The binder covered a broad surface of Immunity protein 26 from Rhodobacterales, running from a short helix near the N-terminus, across a patch of aromatic and aliphatic side chains, to a helix and loop near the C-terminus. It was a 93-residue minibinder that met this surface with its first helix, three strands and several loops. All structures and outcomes here were predictions, with no laboratory measurement of affinity behind them.

Target sequence: MFHMRCIRYGQKINLRAQRGLPTKRQRWQAGALVEIPLGENCWAYGQLGEEYVVAVFEGCFSVPPSIEDIIHLPILFKSFVYQDVISKGYWLKIGRVEPRSDVLHEEYRFMQDTNTGALSLYHSEFEDQNWKQPALLSECLGLECVAVWEAGHVEDRIIATRDGRKCKWASSLAIDLSTVPAHQNDVH

Starting binder: MAAIIEAQEKQRERIEEILERVAEERGIELGARNSSKALTPKELVELLAEQGIEARVKNGVLIFTASVKNENGNTMSHTSPLGAVEDLIVRDD

Predicted starting complex, target first:
Amino acid sequence: MFHMRCIRYGQKINLRAQRGLPTKRQRWQAGALVEIPLGENCWAYGQLGEEYVVAVFEGCFSVPPSIEDIIHLPILFKSFVYQDVISKGYWLKIGRVEPRSDVLHEEYRFMQDTNTGALSLYHSEFEDQNWKQPALLSECLGLECVAVWEAGHVEDRIIATRDGRKCKWASSLAIDLSTVPAHQNDVH
Amino acid sequence: MAAIIEAQEKQRERIEEILERVAEERGIELGARNSSKALTPKELVELLAEQGIEARVKNGVLIFTASVKNENGNTMSHTSPLGAVEDLIVRDD
Repeated sequence: MFHMRCIRYGQKINLRAQRGLPTKRQRWQAGALVEIPLGENCWAYGQLGEEYVVAVFEGCFSVPPSIEDIIHLPILFKSFVYQDVISKGYWLKIGRVEPRSDVLHEEYRFMQDTNTGALSLYHSEFEDQNWKQPALLSECLGLECVAVWEAGHVEDRIIATRDGRKCKWASSLAIDLSTVPAHQNDVH
Repeated sequence: MAAIIEAQEKQRERIEEILERVAEERGIELGARNSSKALTPKELVELLAEQGIEARVKNGVLIFTASVKNENGNTMSHTSPLGAVEDLIVRDD
């Protein structure tokens, strides 16, 4: 009997086969460096932060860079990810160093209510207001959506960015301009 | 924050279980695209809504929402992609 993952035709089912599996069950640790398989003898790298955030670094590599080289790469983007990215070994931990301050820095993100179109900012400073504050469209432009990403979707995003294409997962999370309420639509 | 991530993970698993059951019940072959036995995107969203799952198709991707209540009773929600509809048990309208 096939499982749900099999109905996701075209998914990268054996991504871990490129480097082999970790010898022990991996756990989330802030500061851990991860190797992200992109397929076709290509890898990206990132550092785990707090609260299930990963900072994905610039660059696609066919030859593994040293830890010293990795820790100086610019951040391409930061994303919340499911913990199975680490616990199931989709990304291999290859070392651990003190987390960079920019990796730990909490970015503002946006939310858009799927029913009303209403925009909010998301940030811990709004913890007493359920982590969100209503926001104008102009305040949300350029921000990441509050979303949780699967390993394969992050990998697709890295590849799309390298190739100068739109990432369909990122596009699915873009602000729907047609539903933004008039009182929040301050950009024309 | 850990609680909303966990809620999103559980909701993803719940949706996956529902889709697996539908595929089995309808005899949809693994990897078949646009099967005449598959749901339309509208039918998929309606099925998930019947199960109490908020979901929508946007730009060819099924996105879904999970929520958790904090200690004050306020609801916090995330919306995340599951997969492209063409790769799920879905057919064109």

Each mutant was made from, and compared with, the best design so far, called the template. All mutations were in the binder.

The first mutant changed valine 61 to phenylalanine and isoleucine 63 to alanine, and ranked lower. Both sat in the second strand. Phe61 kept the valine's contacts with target Trp169 and Ser172 and reached Lys168, while Ala63 lost a faint contact with Ser172. Binder Lys58 also stopped resting against that serine, so poorer packing around it may have been the cost.

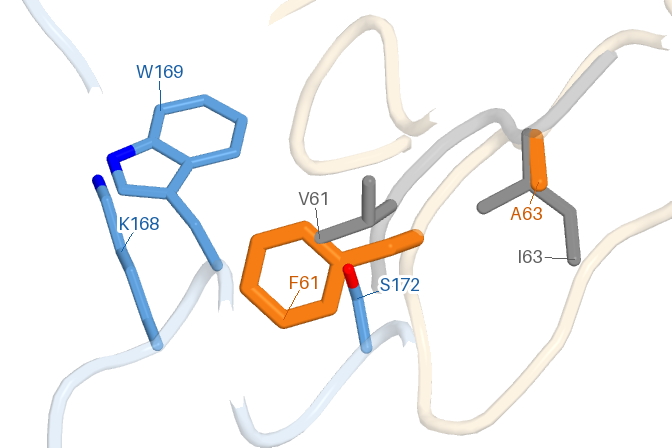
Valine 61 to phenylalanine and isoleucine 63 to alanine near target Lys168, Trp169 and Ser172, with old side chains gray, new ones orange and target residues blue. These views use one predicted model apiece and draw its polar contacts as dashes; the description keeps to bonds found in a majority of the models.

Aspartate 87 to glutamate with isoleucine 89 to threonine gave a predicted loss. In this loop, Asp87 had formed a backbone hydrogen bond with target Tyr9, and Ile89 had lain against target Ile7. The replacements made only glancing contacts, which probably loosened the hold on the target's N-terminal end.

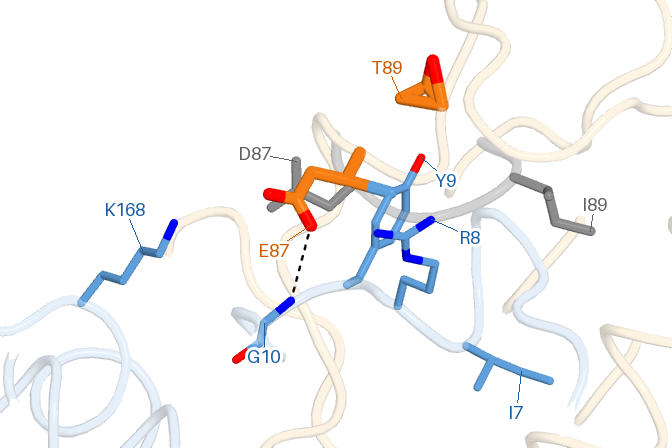
Aspartate 87 to glutamate and isoleucine 89 to threonine beside target Ile7, Arg8 and Tyr9.

Leucine 30 to methionine and glycine 83 to proline left the ranking about where it was. Loop residue 30 moved from target Cys6 to Tyr9, and Pro83, in the third strand, met target His153. Hydrogen bonds to the backbone of target Thr114 and Ser171 disappeared, perhaps offsetting the new packing.

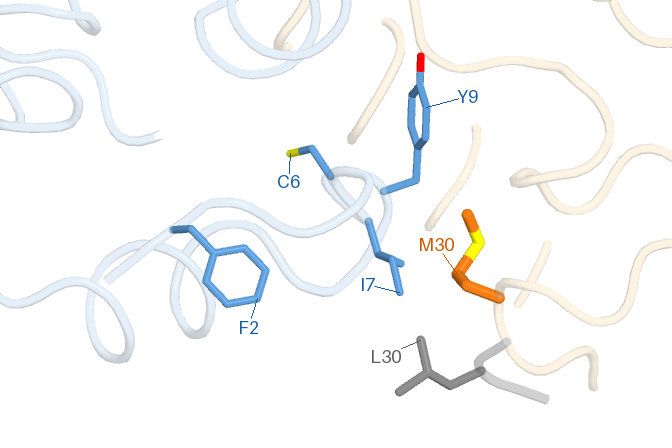
Leucine 30 to methionine near target Cys6 and Tyr9.

Glycine 31 to phenylalanine with glutamate 54 to arginine made no clear difference. Both were loop positions, and Phe31 found no lasting partner. Arg54 kept the hydrogen bond to target Thr114, added a salt bridge with Asp113 and touched Asn115. The contacts did not explain why this brought no benefit.

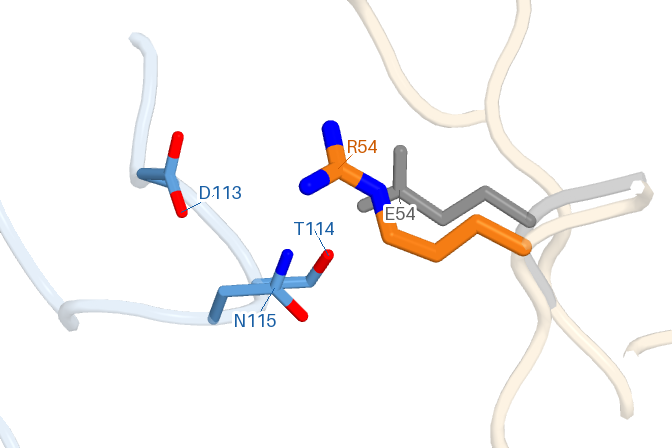
Glutamate 54 to arginine beside target Asp113, Thr114 and Asn115.

The mutant carrying glutamate 20 to methionine and leucine 30 to isoleucine ranked level with the template. In the first helix, Met20 settled against target Ile7, which the glutamate had only brushed. Ile30 retained target Cys6 and added Met4. Extra hydrophobic contact at this edge apparently counted for little.

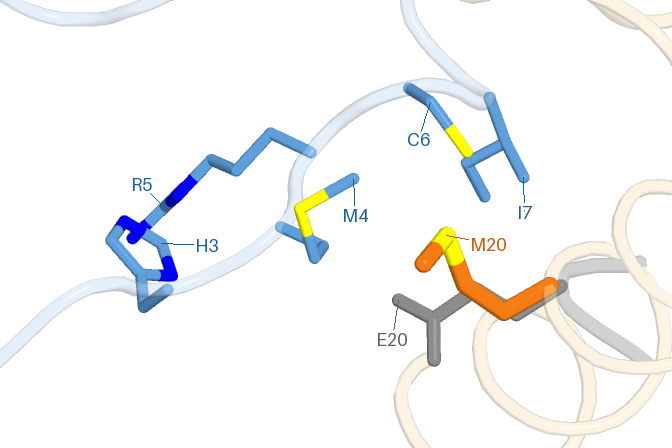
Glutamate 20 to methionine near target Met4 and Ile7.

With glycine 31 to leucine and glycine 83 to valine, predicted binding was essentially unchanged. Leu31 made no steady contact, and Val83 only grazed target Trp169, as the glycine had. Neither added side chain appeared to fill a pocket.

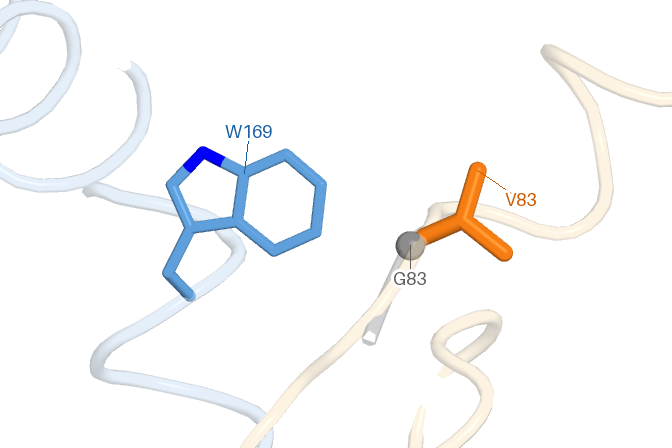
Glycine 83 to valine beside target Trp169.

Threonine 75 to tyrosine and leucine 82 to asparagine, both in the third strand, were neutral overall. Tyr75 preserved the hydrogen bond to target Asn130, which used the binder's backbone and so needed no particular side chain. Asn82 gave up the leucine's packing against target Arg8, and the binder shifted its position without an evident penalty.

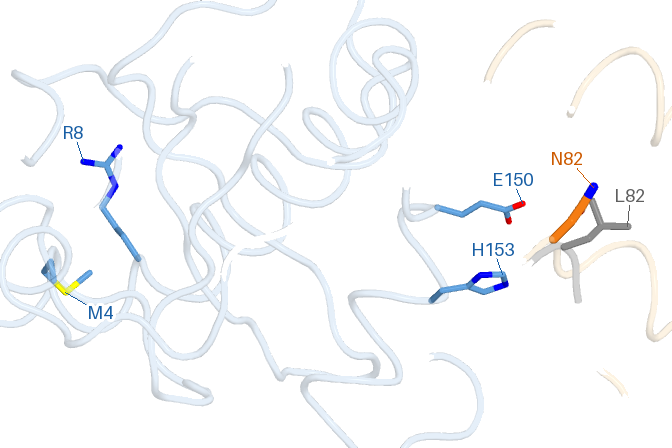
Leucine 82 to asparagine near target Arg8, Glu150 and His153.

Methionine 1 to arginine with arginine 33 to methionine was predicted to destabilize the complex. Met1 had nestled among target Glu51, Phe80 and Tyr122. Arg1 formed salt bridges with target Glu51 and Glu106 but exchanged Tyr122 for Trp131, while loop residue 33 lost a marginal contact with target Tyr9. The salt bridges may not have repaid the cost of placing a charge in a partly aromatic site.

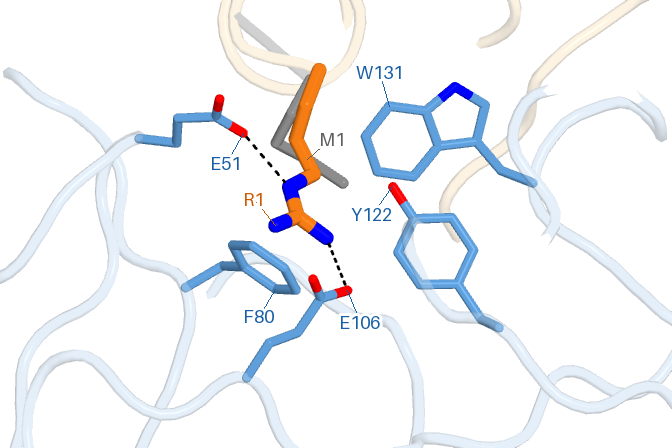
Methionine 1 to arginine among target Glu51, Phe80, Glu106, Tyr122 and Trp131.

Neither gain nor loss was predicted for alanine 2 to valine with glutamate 20 to lysine. At the start of the first helix, Val2 made firmer contact with target Tyr52, while Lys20 lost the glutamate's slight contacts. Position 20 had now accepted acidic, basic and hydrophobic side chains, suggesting that it was peripheral.

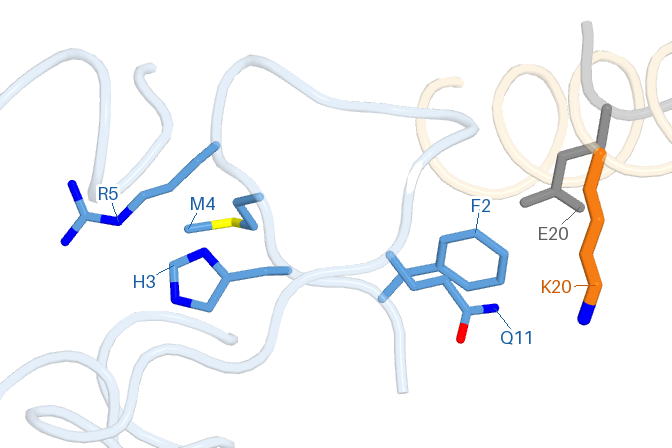
Glutamate 20 to lysine near target His3, Met4 and Arg5.

Isoleucine 5 to leucine with leucine 30 to phenylalanine was expected to make a weaker binder. Leu5, in the first helix, touched target Tyr52 and Val148 just as the isoleucine had, and Phe30 kept target Cys6 and added Arg5. The contacts offered no explanation, although the different branching of leucine could have fitted less well.

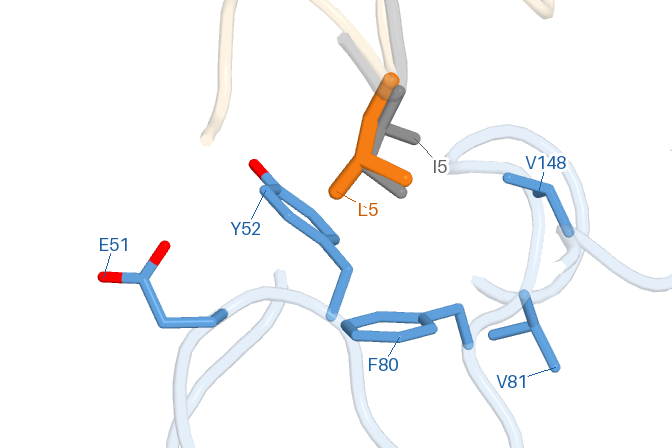
Isoleucine 5 to leucine beside target Tyr52, Phe80 and Val148.

Leucine 30 to alanine combined with phenylalanine 64 to glutamine ranked lower. The short Ala30 no longer reached target Cys6. Gln64, in the second strand, hydrogen-bonded to target Tyr82, but bonds to the backbone of target Thr114 and Ser171 were lost. Removing two large hydrophobic side chains may have disturbed the binder's own packing as well as the interface.

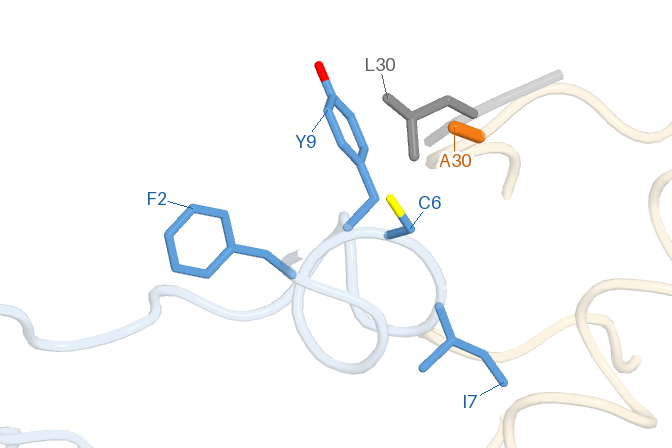
Leucine 30 to alanine near target Cys6 and Tyr9.

Lysine 58 to arginine with asparagine 74 to glutamate was predicted to stabilize the complex, and this mutant became the template. In the first strand, Lys58 had hydrogen-bonded to the backbone of target Ala174, and Arg58 bonded to that of Ser172 as well. A guanidinium group can bridge neighboring carbonyls, making it the likelier contributor, although it was not tested alone. Glu74, in the third strand, touched target Asn130 as before. Binder Ile4 and Met76 gained contacts with target Tyr122 and Met111, respectively.

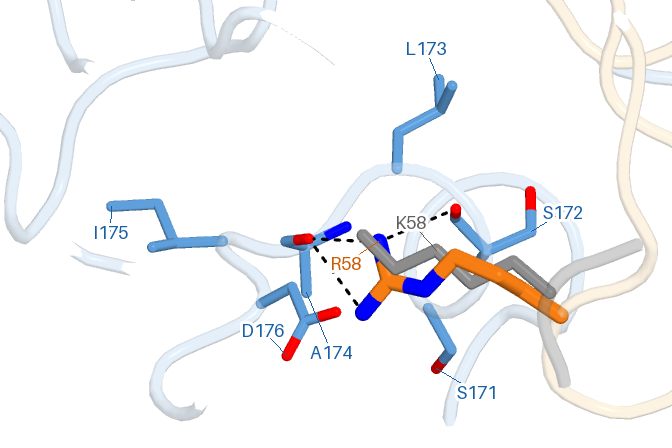
Lysine 58 to arginine beside target Ser172, Ala174 and Asp176.

Glutamine 8 to alanine with isoleucine 63 to leucine ranked higher, and both mutations joined the template. Ala8 kept the glutamine's contacts with target Tyr82 and Val148, while Leu63 turned a faint contact with target Ser172 into real packing. A small, helix-favoring residue may have let the first helix sit closer, since binder Ile4 now reached target Val146. Binder Glu74 and Pro81 lost contact with target Asn130 and Trp169, respectively. The share due to each mutation remained unknown.

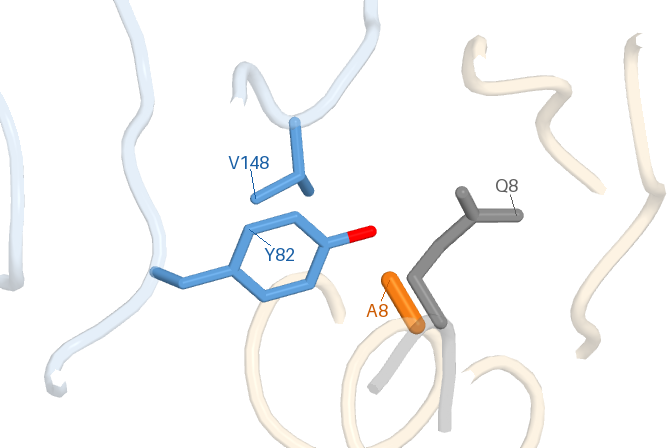
Glutamine 8 to alanine beside target Tyr82 and Val148.

Glycine 83 to alanine and alanine 84 to aspartate, in the third strand, did not move the ranking appreciably. Ala83 stayed at the fringe of target His153 and Trp169, while Asp84 formed a salt bridge with target Lys168. Contacts with target Cys6, Ile7 and Arg8 were lost elsewhere, possibly cancelling any benefit.

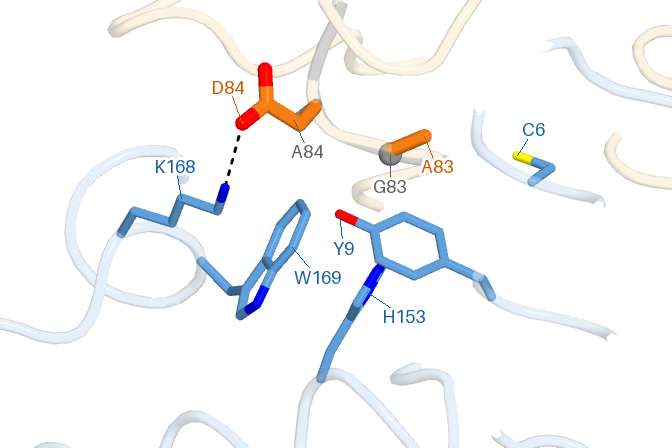
Alanine 84 to aspartate and glycine 83 to alanine near target His153, Lys168 and Trp169.

Glutamine 11 to glutamate with leucine 30 to phenylalanine ranked much like the template. Helix position 11 stayed clear of the target, and Phe30 rested on target Cys6 as the leucine had. This cast more suspicion on Leu5 in the earlier Phe30 mutant, though the templates differed.

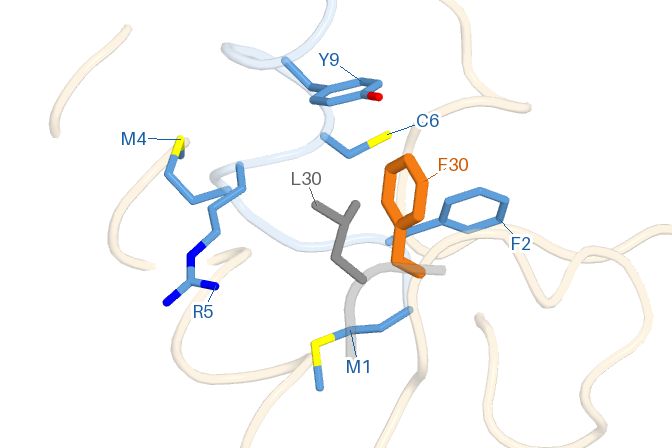
Leucine 30 to phenylalanine near target Arg5 and Cys6.

The best design carried four mutations: glutamine 8 to alanine, lysine 58 to arginine, isoleucine 63 to leucine and asparagine 74 to glutamate. It ranked far higher than the starting binder, and its interface was predicted with confidence.

Final binder: MAAIIEAAEKQRERIEEILERVAEERGIELGARNSSKALTPKELVELLAEQGIEARVRNGVLLFTASVKNENGETMSHTSPLGAVEDLIVRDD

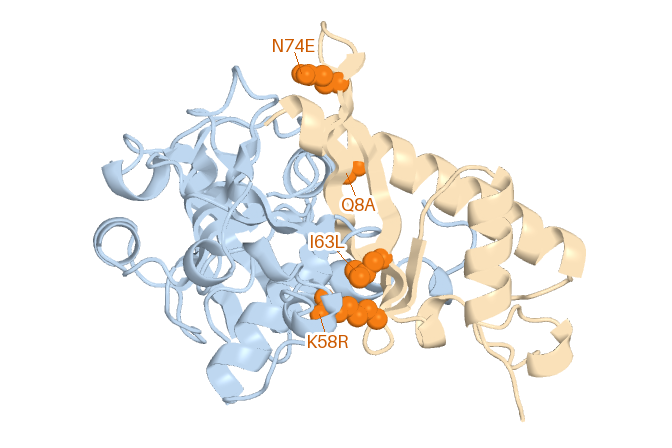
The final complex, with the target pale blue, the binder pale orange and the side chains that differ from the start as orange spheres.

The predictions favored nonpolar binder residues over the target's central patch: Met1 against Phe80 and Tyr122, Ile4 against Tyr122 and Val146, Ile5 against Tyr52 and Val148, and a small Ala8 against Tyr82 and Val148. Beside them, binder Arg12 paired with target Asp84 and Glu150, and the binder's third strand contributed Met76, His78, Ser80 and Pro81. Around target Ser172, the preferred combination was a backbone-bonding arginine at binder position 58 with medium-sized aliphatic residues at 61 and 63. Binder position 30 accepted several sizeable hydrophobic residues, and positions 20, 31 and 83 were permissive.

Because mutations came in pairs, the cautions were tentative. The predictions argued against a charge at binder position 1, leucine at 5, a bulky 61 with a shortened 63, replacing Asp87 and Ile89 together, and stripping the hydrophobic side chains from 30 and 64. Mutants that added salt bridges at the rim never ranked higher, whereas the predicted gains came with closer packing and an added hydrogen bond to the target's backbone.